Nanobody replacements against a Rieske 2Fe-2S domain-containing protein from Bacillaceae

Target sequence: MKQLVCKVDELASGEMKSFEIRNRKIVLVRNGDEFHAVSGICPHQAALMGEGHLKGTTLTTSEVGHYCYGKDRQIITCPWHHYEFDVTTGVSLFDSEYKLKTYNVEVTNDEVLIDI

Starting nanobody, numbered sequentially rather than by an antibody scheme: QVQLQESGGGLVQAGGSLRLSCAGSGRGVTFNTMAWFRQAPGKEREFVSSIRLDLGSTVYRDSVKGRFTIARDNAANAVYLQMNSLKPEDTAVYYCAAFDKRTRYEYWGQGTQVTVSS

All structures and outcomes here are computed predictions, and none has been tested experimentally.

1. The first mutant changes the nanobody's asparagine 32 to phenylalanine, arginine 102 to asparagine and arginine 104 to tryptophan, and predicted affinity increases. In CDR3, Arg104 sits near the target's Lys99, pairing two positive charges. Trp104 removes that pairing, lies against the target's Pro43, Glu97, Tyr98 and Lys99, and hydrogen bonds to the Glu97 backbone. In CDR1, Phe32 gives up a hydrogen bond to the target's Pro43 backbone, which binder Thr33 takes over, and rests on target His44 and Tyr98. Asn102 has no lasting contact. Less repulsion and more packing plausibly help, though no replacement is isolated. This mutant becomes the parent, the design that further replacements build on.

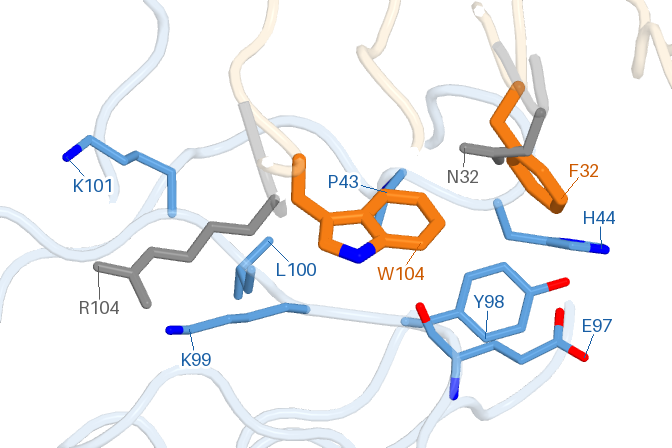
Arginine 104 to tryptophan and asparagine 32 to phenylalanine near target Pro43, His44 and Glu97 to Lys101, with old side chains gray, new ones orange and target residues blue. Only one of the repeated predictions is pictured each time, with dashes for its possible hydrogen bonds; a bond that most other predictions lack is treated as absent in the text.

2. With threonine 58 to glutamine, phenylalanine 99 to arginine and tryptophan 104 to asparagine, predicted affinity decreases sharply, and the model finds no reliable binding position. The parent's Phe99 covers the target's Ile41, Cys42 and Pro43, a largely nonpolar patch that probably suits a charged arginine poorly. The broad face of Trp104 goes too, while Thr58 has little contact to lose.

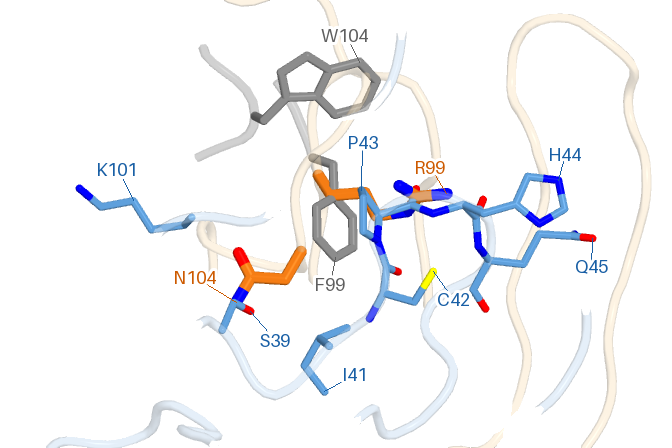
Tryptophan 104 to asparagine and phenylalanine 99 to arginine, overlaid on the parent's pose near target Ile41 to Gln45.

3. Threonine 33 to asparagine, lysine 101 to arginine and glutamate 106 to leucine bring a large decrease in predicted affinity, leaving the pose uncertain. Binder Thr33 hydrogen bonds to the backbone of target Pro43 and His44, and binder Glu106 to target Ser39, a bond that leucine's side chain cannot make. The nanobody's Lys101 has no stable contact in the parent, so the other two sites are likelier causes.

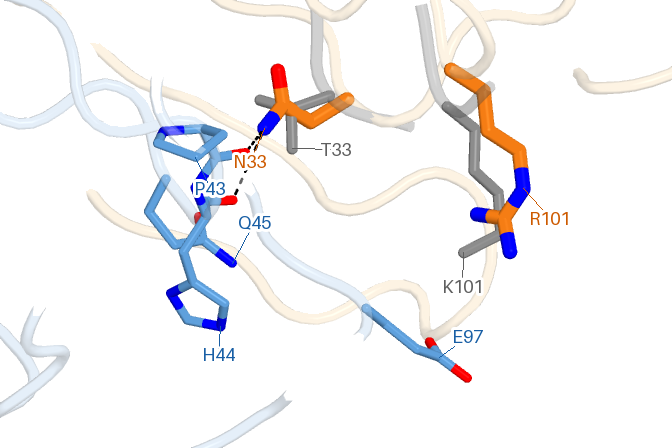
Threonine 33 to asparagine and lysine 101 to arginine, with target Pro43, His44, Gln45 and Glu97.

4. Predicted affinity decreases when phenylalanine 32, threonine 33 and threonine 58 each go to isoleucine. Ile32 no longer reaches the target's His44 and Tyr98, and Ile58 has no steady partner. Ile33 still leans on target Pro43 and His44, but the hydrogen bonds to their backbone are gone, as are binder Arg52's contacts with His44. This stretch of exposed backbone seems to want a polar partner.

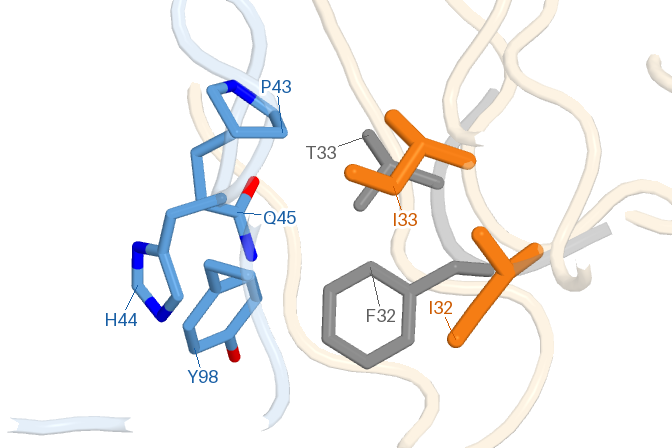
Threonine 33 and phenylalanine 32 to isoleucine, beside target Pro43, His44, Gln45 and Tyr98.

5. Combining alanine 35 to isoleucine, serine 57 to leucine and glutamate 106 to glutamine makes predicted affinity decrease steeply. No dependable complex emerges, so only the parent offers clues. Its Ala35 just grazes target Ala46, where a branched side chain may not fit, and its Ser57 backbone bonds to target Gln45. Glutamine could in principle keep the bond from position 106 to target Ser39, but lacks glutamate's charge.

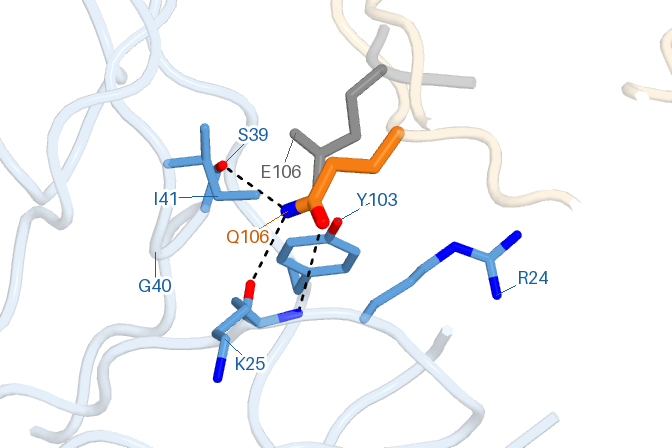
Glutamate 106 to glutamine, near target Arg24, Lys25, Ser39 and Ile41.

6. This mutant carries phenylalanine 32 to isoleucine, serine 50 to glycine and phenylalanine 99 to serine. Predicted affinity decreases greatly, and the nanobody cannot be placed with confidence. All three take away side-chain bulk that touches the target: Phe32 on His44 and Tyr98, Ser50 on Gln45, and Phe99 on Ile41 to Pro43. Glycine also lacks the hydroxyl with which Ser50 bonds to the target's Gln45 backbone.

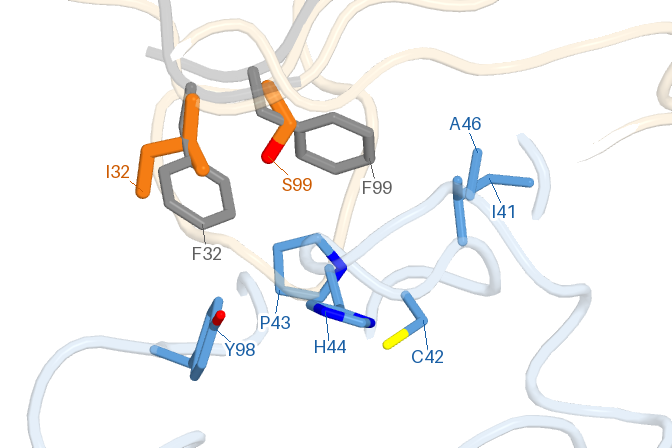
Phenylalanine 32 to isoleucine and phenylalanine 99 to serine, overlaid on the parent's pose near target Ile41 to His44 and Tyr98.

7. Phenylalanine 32 to aspartate, isoleucine 51 to tyrosine and tyrosine 105 to aspartate leave predicted affinity essentially unchanged. Asp32 only brushes target Tyr98, Tyr51 makes no lasting contact, and Asp105 loses the tyrosine's hold on target Arg24 and Lys101. Meanwhile binder Ser57 adds a hydrogen bond to target Gln45, and Trp108 settles against target Arg24. Either these gains compensate or the two lost rings contribute little. The parent is kept.

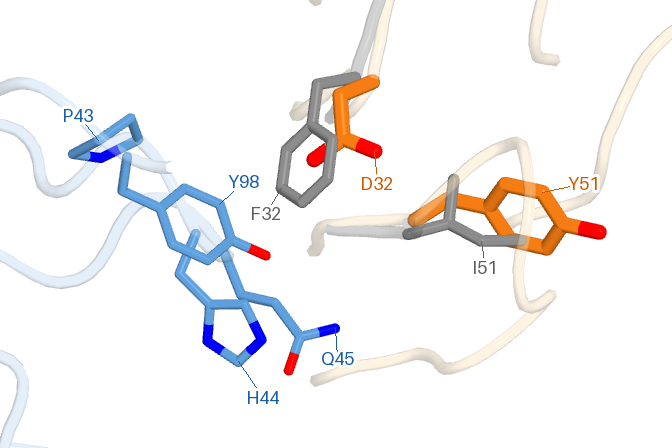
Phenylalanine 32 to aspartate and isoleucine 51 to tyrosine, with target Pro43, His44, Gln45 and Tyr98.

8. For isoleucine 51 to leucine, serine 57 to valine and valine 59 to phenylalanine, all in CDR2, predicted affinity decreases. Leu51 remains marginal, and Val57 keeps the backbone bond to target Gln45. Val59 touches both Gln45 and Trp80 of the target, whereas Phe59 touches only Trp80. Binder residues 32 and 33 also stop packing against target His44, so the larger ring may be nudging the nanobody out of place.

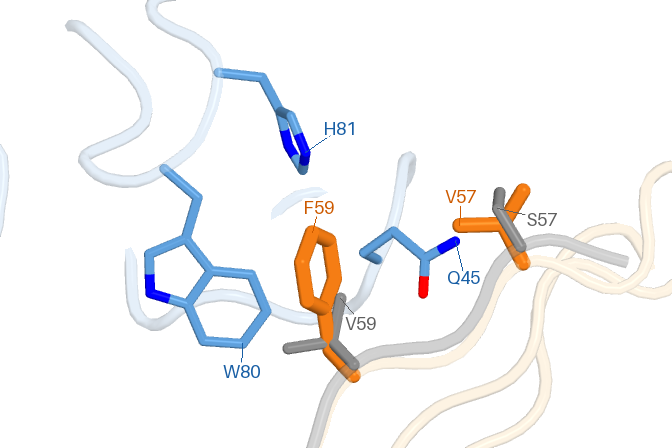
Valine 59 to phenylalanine and serine 57 to valine, near target Gln45, Trp80 and His81.

9. Pairing valine 59 to phenylalanine with phenylalanine 32 to aspartate and serine 57 to leucine decreases predicted affinity. Phe59 again keeps target Trp80 but loses Gln45, and Leu57 drops the backbone bond to Gln45. Asp32 has little contact, but it is tolerated in mutant 7, so suspicion falls on the looser CDR2 grip around the target's Gln45.

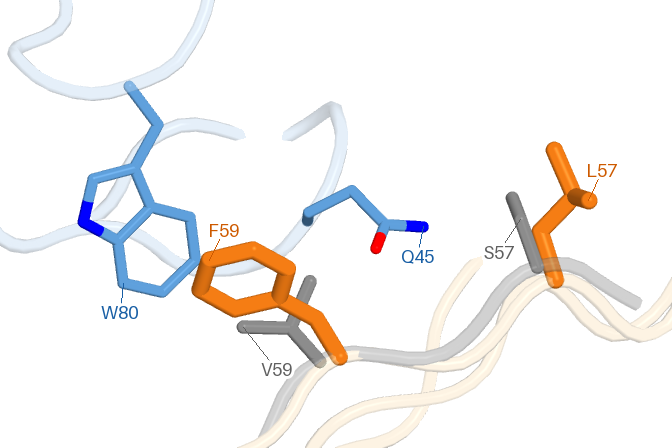
Valine 59 to phenylalanine and serine 57 to leucine, beside target Gln45 and Trp80.

10. Threonine 33 to isoleucine, serine 57 to phenylalanine and tryptophan 104 to phenylalanine give a large decrease in predicted affinity and no trustworthy pose. Ile33 lacks the hydroxyl for the target's Pro43 and His44 backbone, and Phe104 lacks the ring nitrogen that can bond to the target's Glu97 backbone. Phe57 adds bulk beside target Gln45. The shares of these effects cannot be separated.

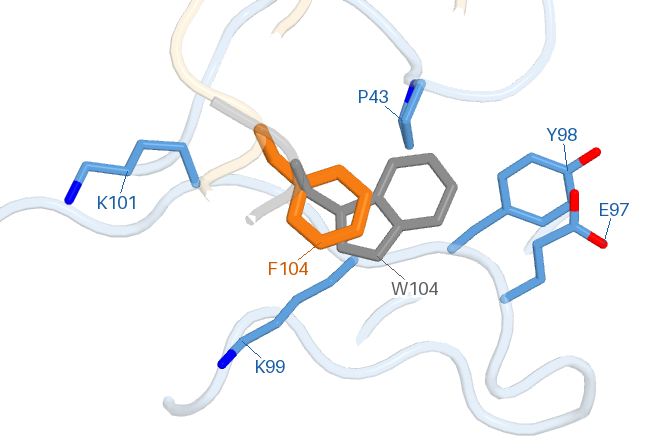
Tryptophan 104 to phenylalanine, with target Pro43, Glu97, Tyr98, Lys99 and Lys101.

11. When threonine 33, threonine 58 and glutamate 106 all go to isoleucine, predicted affinity decreases heavily and the binding position is unresolved. Mutant 4 has the same replacements at 33 and 58 and still docks. That points toward binder Glu106, which in the parent bonds to target Ser39 and, through its backbone, to Arg24. The comparison is imperfect, since the mutants also differ at position 32.

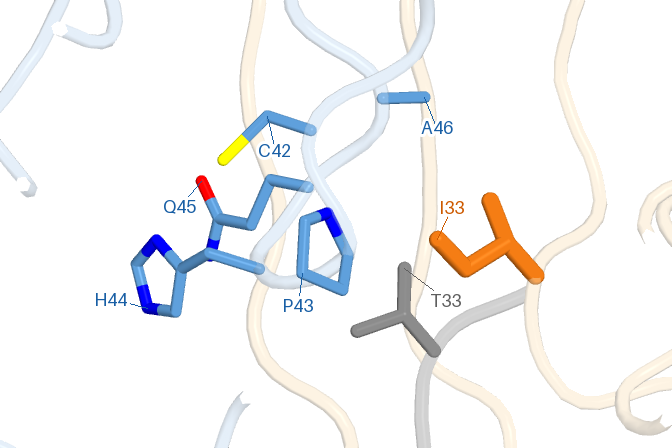
Threonine 33 to isoleucine, alongside target Cys42 to Ala46.

12. Here the replacements are phenylalanine 32 to aspartate, arginine 52 to glutamate and phenylalanine 99 to leucine. Predicted affinity decreases drastically, with no convincing docked structure. The parent's Arg52 hydrogen bonds to target His44 and Tyr98 and lies along His44 and Gln45. Glutamate is shorter and oppositely charged, so it is unlikely to do the same job. Leu99 stays nonpolar but offers no flat ring to target Pro43.

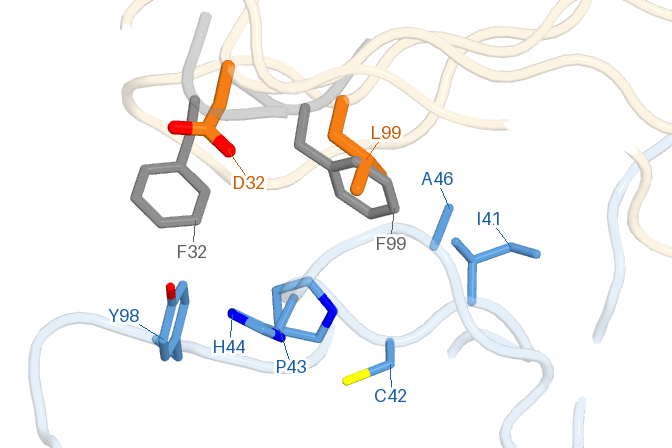
Phenylalanine 99 to leucine and phenylalanine 32 to aspartate, near target Ile41 to His44 and Tyr98.

13. With serine 50 to threonine, phenylalanine 99 to tyrosine and glutamate 106 to phenylalanine, predicted affinity decreases by a wide margin and the pose is again in doubt. The first two are modest additions, a methyl beside target Gln45 and a hydroxyl on the ring that covers target Pro43. Phe106 is the bigger chemical departure, since its side chain cannot hydrogen bond to target Ser39.

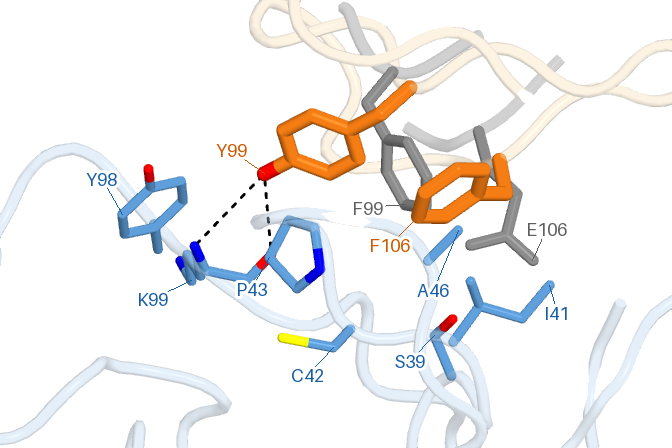
Glutamate 106 to phenylalanine and phenylalanine 99 to tyrosine, with target Ser39, Ile41, Pro43 and Lys99.

14. Alanine 97 to tryptophan, phenylalanine 99 to tyrosine and tryptophan 104 to valine, all in CDR3, increase predicted affinity. Where Ala97 makes no steady contact, Trp97 reaches the target's nonpolar Ile41 and Ala46. Tyr99 gives up target Ile41 and Cys42 but stays on Pro43 and hydrogen bonds to the target's Lys99 backbone. The smaller Val104 rests on target Lys99 and Lys101. The three may work together, with Trp97 covering Ile41 while Tyr99 finds a polar partner. Evidently position 104 need not be aromatic, and Tyr99 can be accommodated despite mutant 13. This is the new parent.

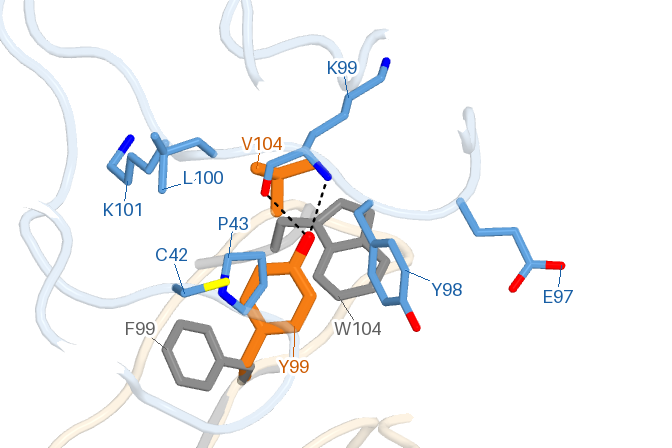
Tryptophan 104 to valine and phenylalanine 99 to tyrosine, near target Pro43 and Glu97 to Lys101.

15. Serine 50 to tyrosine, serine 57 to aspartate and tryptophan 97 to valine cause a large decrease in predicted affinity, and no pose is credible. Both of the parent's serines hydrogen bond to target Gln45. Ser50 is also pressed against it, probably leaving no room for a tyrosine ring, and valine may be too short to reach target Ile41 and Ala46 as Trp97 does.

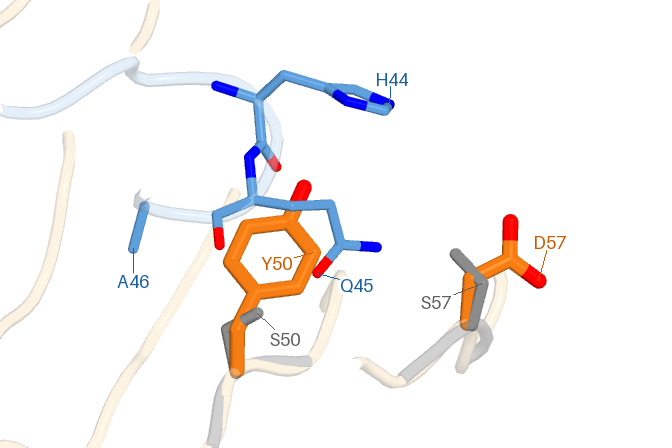
Serine 50 to tyrosine and serine 57 to aspartate, overlaid on the parent's pose near target His44, Gln45 and Ala46.

16. With phenylalanine 32 to leucine, serine 57 to aspartate, threonine 103 to aspartate and tyrosine 105 to asparagine, predicted affinity increases. Leu32 keeps target Tyr98 and adds Glu97, while Asn105 touches target Lys101 where this parent's Tyr105 has no steady contact. Asp57 preserves the serine's hydrogen bonding to target Gln45, so it is unlikely to explain mutant 15 by itself. Position 103 makes no lasting contact before or after. The contact gains are modest and do not show which replacement matters. All four are carried forward.

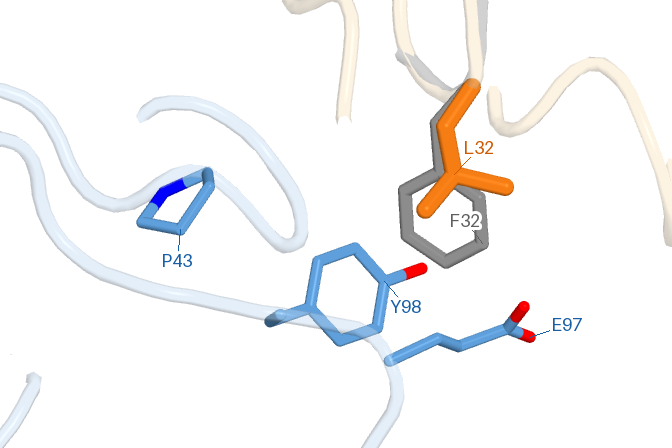
Phenylalanine 32 to leucine, beside target Pro43, Glu97 and Tyr98.

17. Four CDR2 replacements, isoleucine 51 to serine, aspartate 54 to proline, threonine 58 to tryptophan and valine 59 to leucine, decrease predicted affinity. The contacts do not explain this well. Leu59 retains target Gln45 and Trp80, positions 51 and 58 lose only faint contact, and Pro54 removes a negative charge near target Glu97. Binder Arg45 even gains a salt bridge to target Glu20. Proline or the loss of Ile51 may unsettle the loop itself.

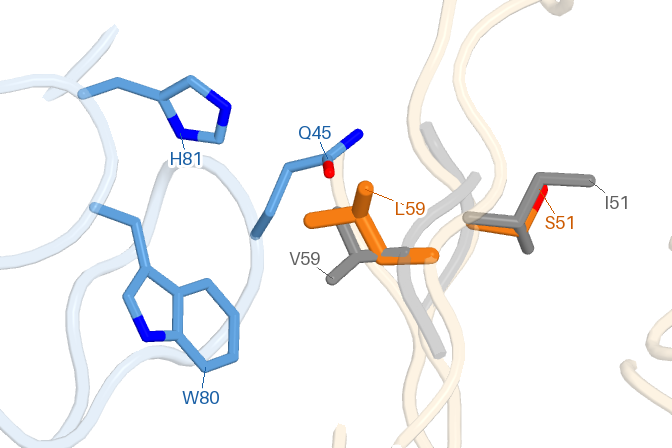
Valine 59 to leucine and isoleucine 51 to serine, with target Gln45, Trp80 and His81.

18. Threonine 33 to arginine, alanine 35 to leucine and tryptophan 97 to threonine send predicted affinity into a steep decrease, without a dependable pose. Arginine is probably too long for the place Thr33 holds against the backbone of target Pro43 and His44. Leu35 adds bulk by target Ala46, and Thr97 removes the ring covering target Ile41 and Ala46.

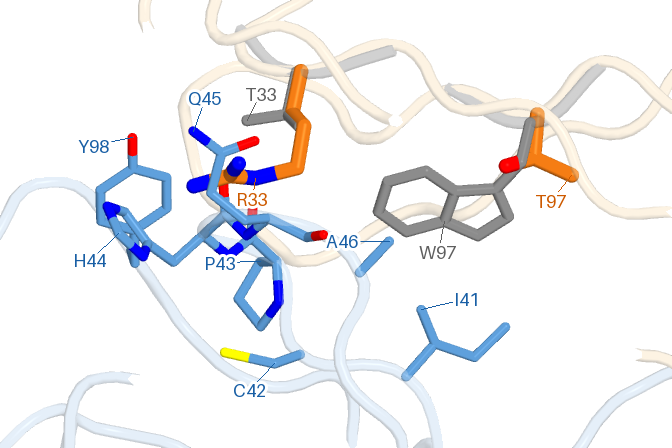
Threonine 33 to arginine and tryptophan 97 to threonine, overlaid on the parent's pose near target Ile41 to Ala46.

19. For threonine 33 to aspartate, serine 50 to glycine, threonine 58 to valine and valine 104 to glutamate, predicted affinity decreases. Some contacts look attractive: Glu104 forms a salt bridge with target Lys99, and Asp33 bonds to target Tyr98 and the Gln45 backbone, though no longer to Pro43 and His44. But Gly50 loses the serine's bonds to target Gln45, binder Asp57 loses a bond there too, and Arg52 stops packing on target His44 and Gln45. Val58 stays peripheral. The losses around Gln45 apparently outweigh the gains.

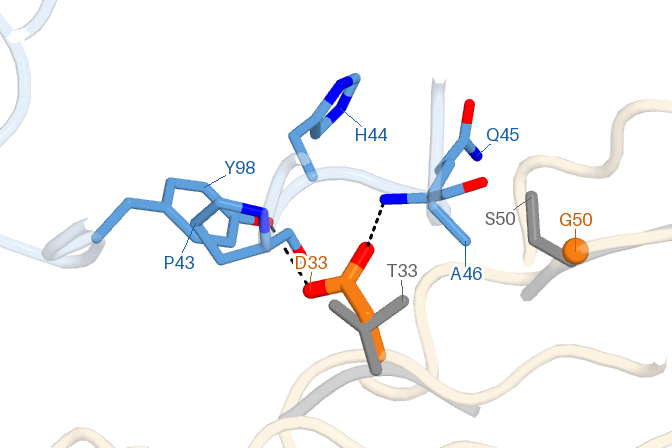
Threonine 33 to aspartate and serine 50 to glycine, near target Pro43 to Ala46 and Tyr98.

The best design is mutant 16, which builds on mutants 1 and 14. Its interface is modelled with confidence, and its predicted affinity is far above that of the starting nanobody.

Final sequence: QVQLQESGGGLVQAGGSLRLSCAGSGRGVTFLTMAWFRQAPGKEREFVSSIRLDLGDTVYRDSVKGRFTIARDNAANAVYLQMNSLKPEDTAVYYCWAYDKNDVNEYWGQGTQVTVSS

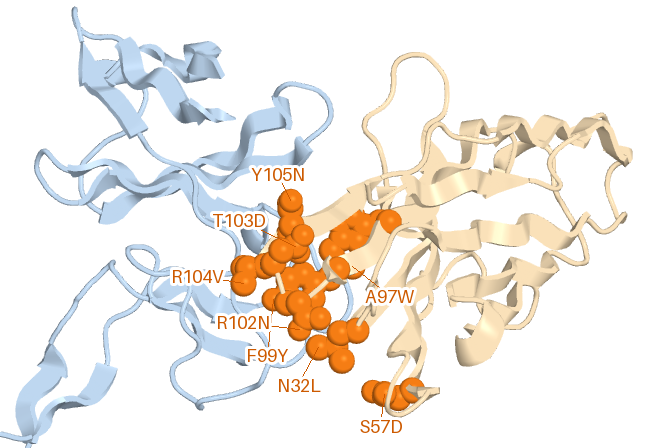
The final complex, with the target pale blue, the nanobody pale orange and side chains that differ from the start as orange spheres.

The predictions favor a binder that wraps the target's Ile41 to Ala46 loop with two kinds of chemistry. Nonpolar Ile41, Pro43 and Ala46 take aromatic rings: the nanobody's Trp97 and Tyr99, with framework Phe37, Phe47 and Trp108. Target His44, Gln45 and the nearby backbone take compact polar partners, namely binder Thr33, Ser50 and Asp57 or Ser57, with Arg52 lying alongside. Binder Val59 spans target Gln45 and Trp80.

Around that core, the favored design keeps Glu106 bonded to target Ser39 and framework Glu44 paired with target Lys25. The target's Glu97 to Lys101 stretch is met by binder Leu32, Val104 and Asn105, plus a salt bridge from binder Lys101 to target Glu97. Positions 32, 104 and 105 accept varied side chains, with uncharged ones in the best design.

The predictions argue against replacing the nanobody's Thr33, Ser50 or Glu106, enlarging Ala35 or Val59, reversing the charge at 52, or removing the rings at 97 and 99. Because every mutant combines several replacements, these are trends rather than isolated effects.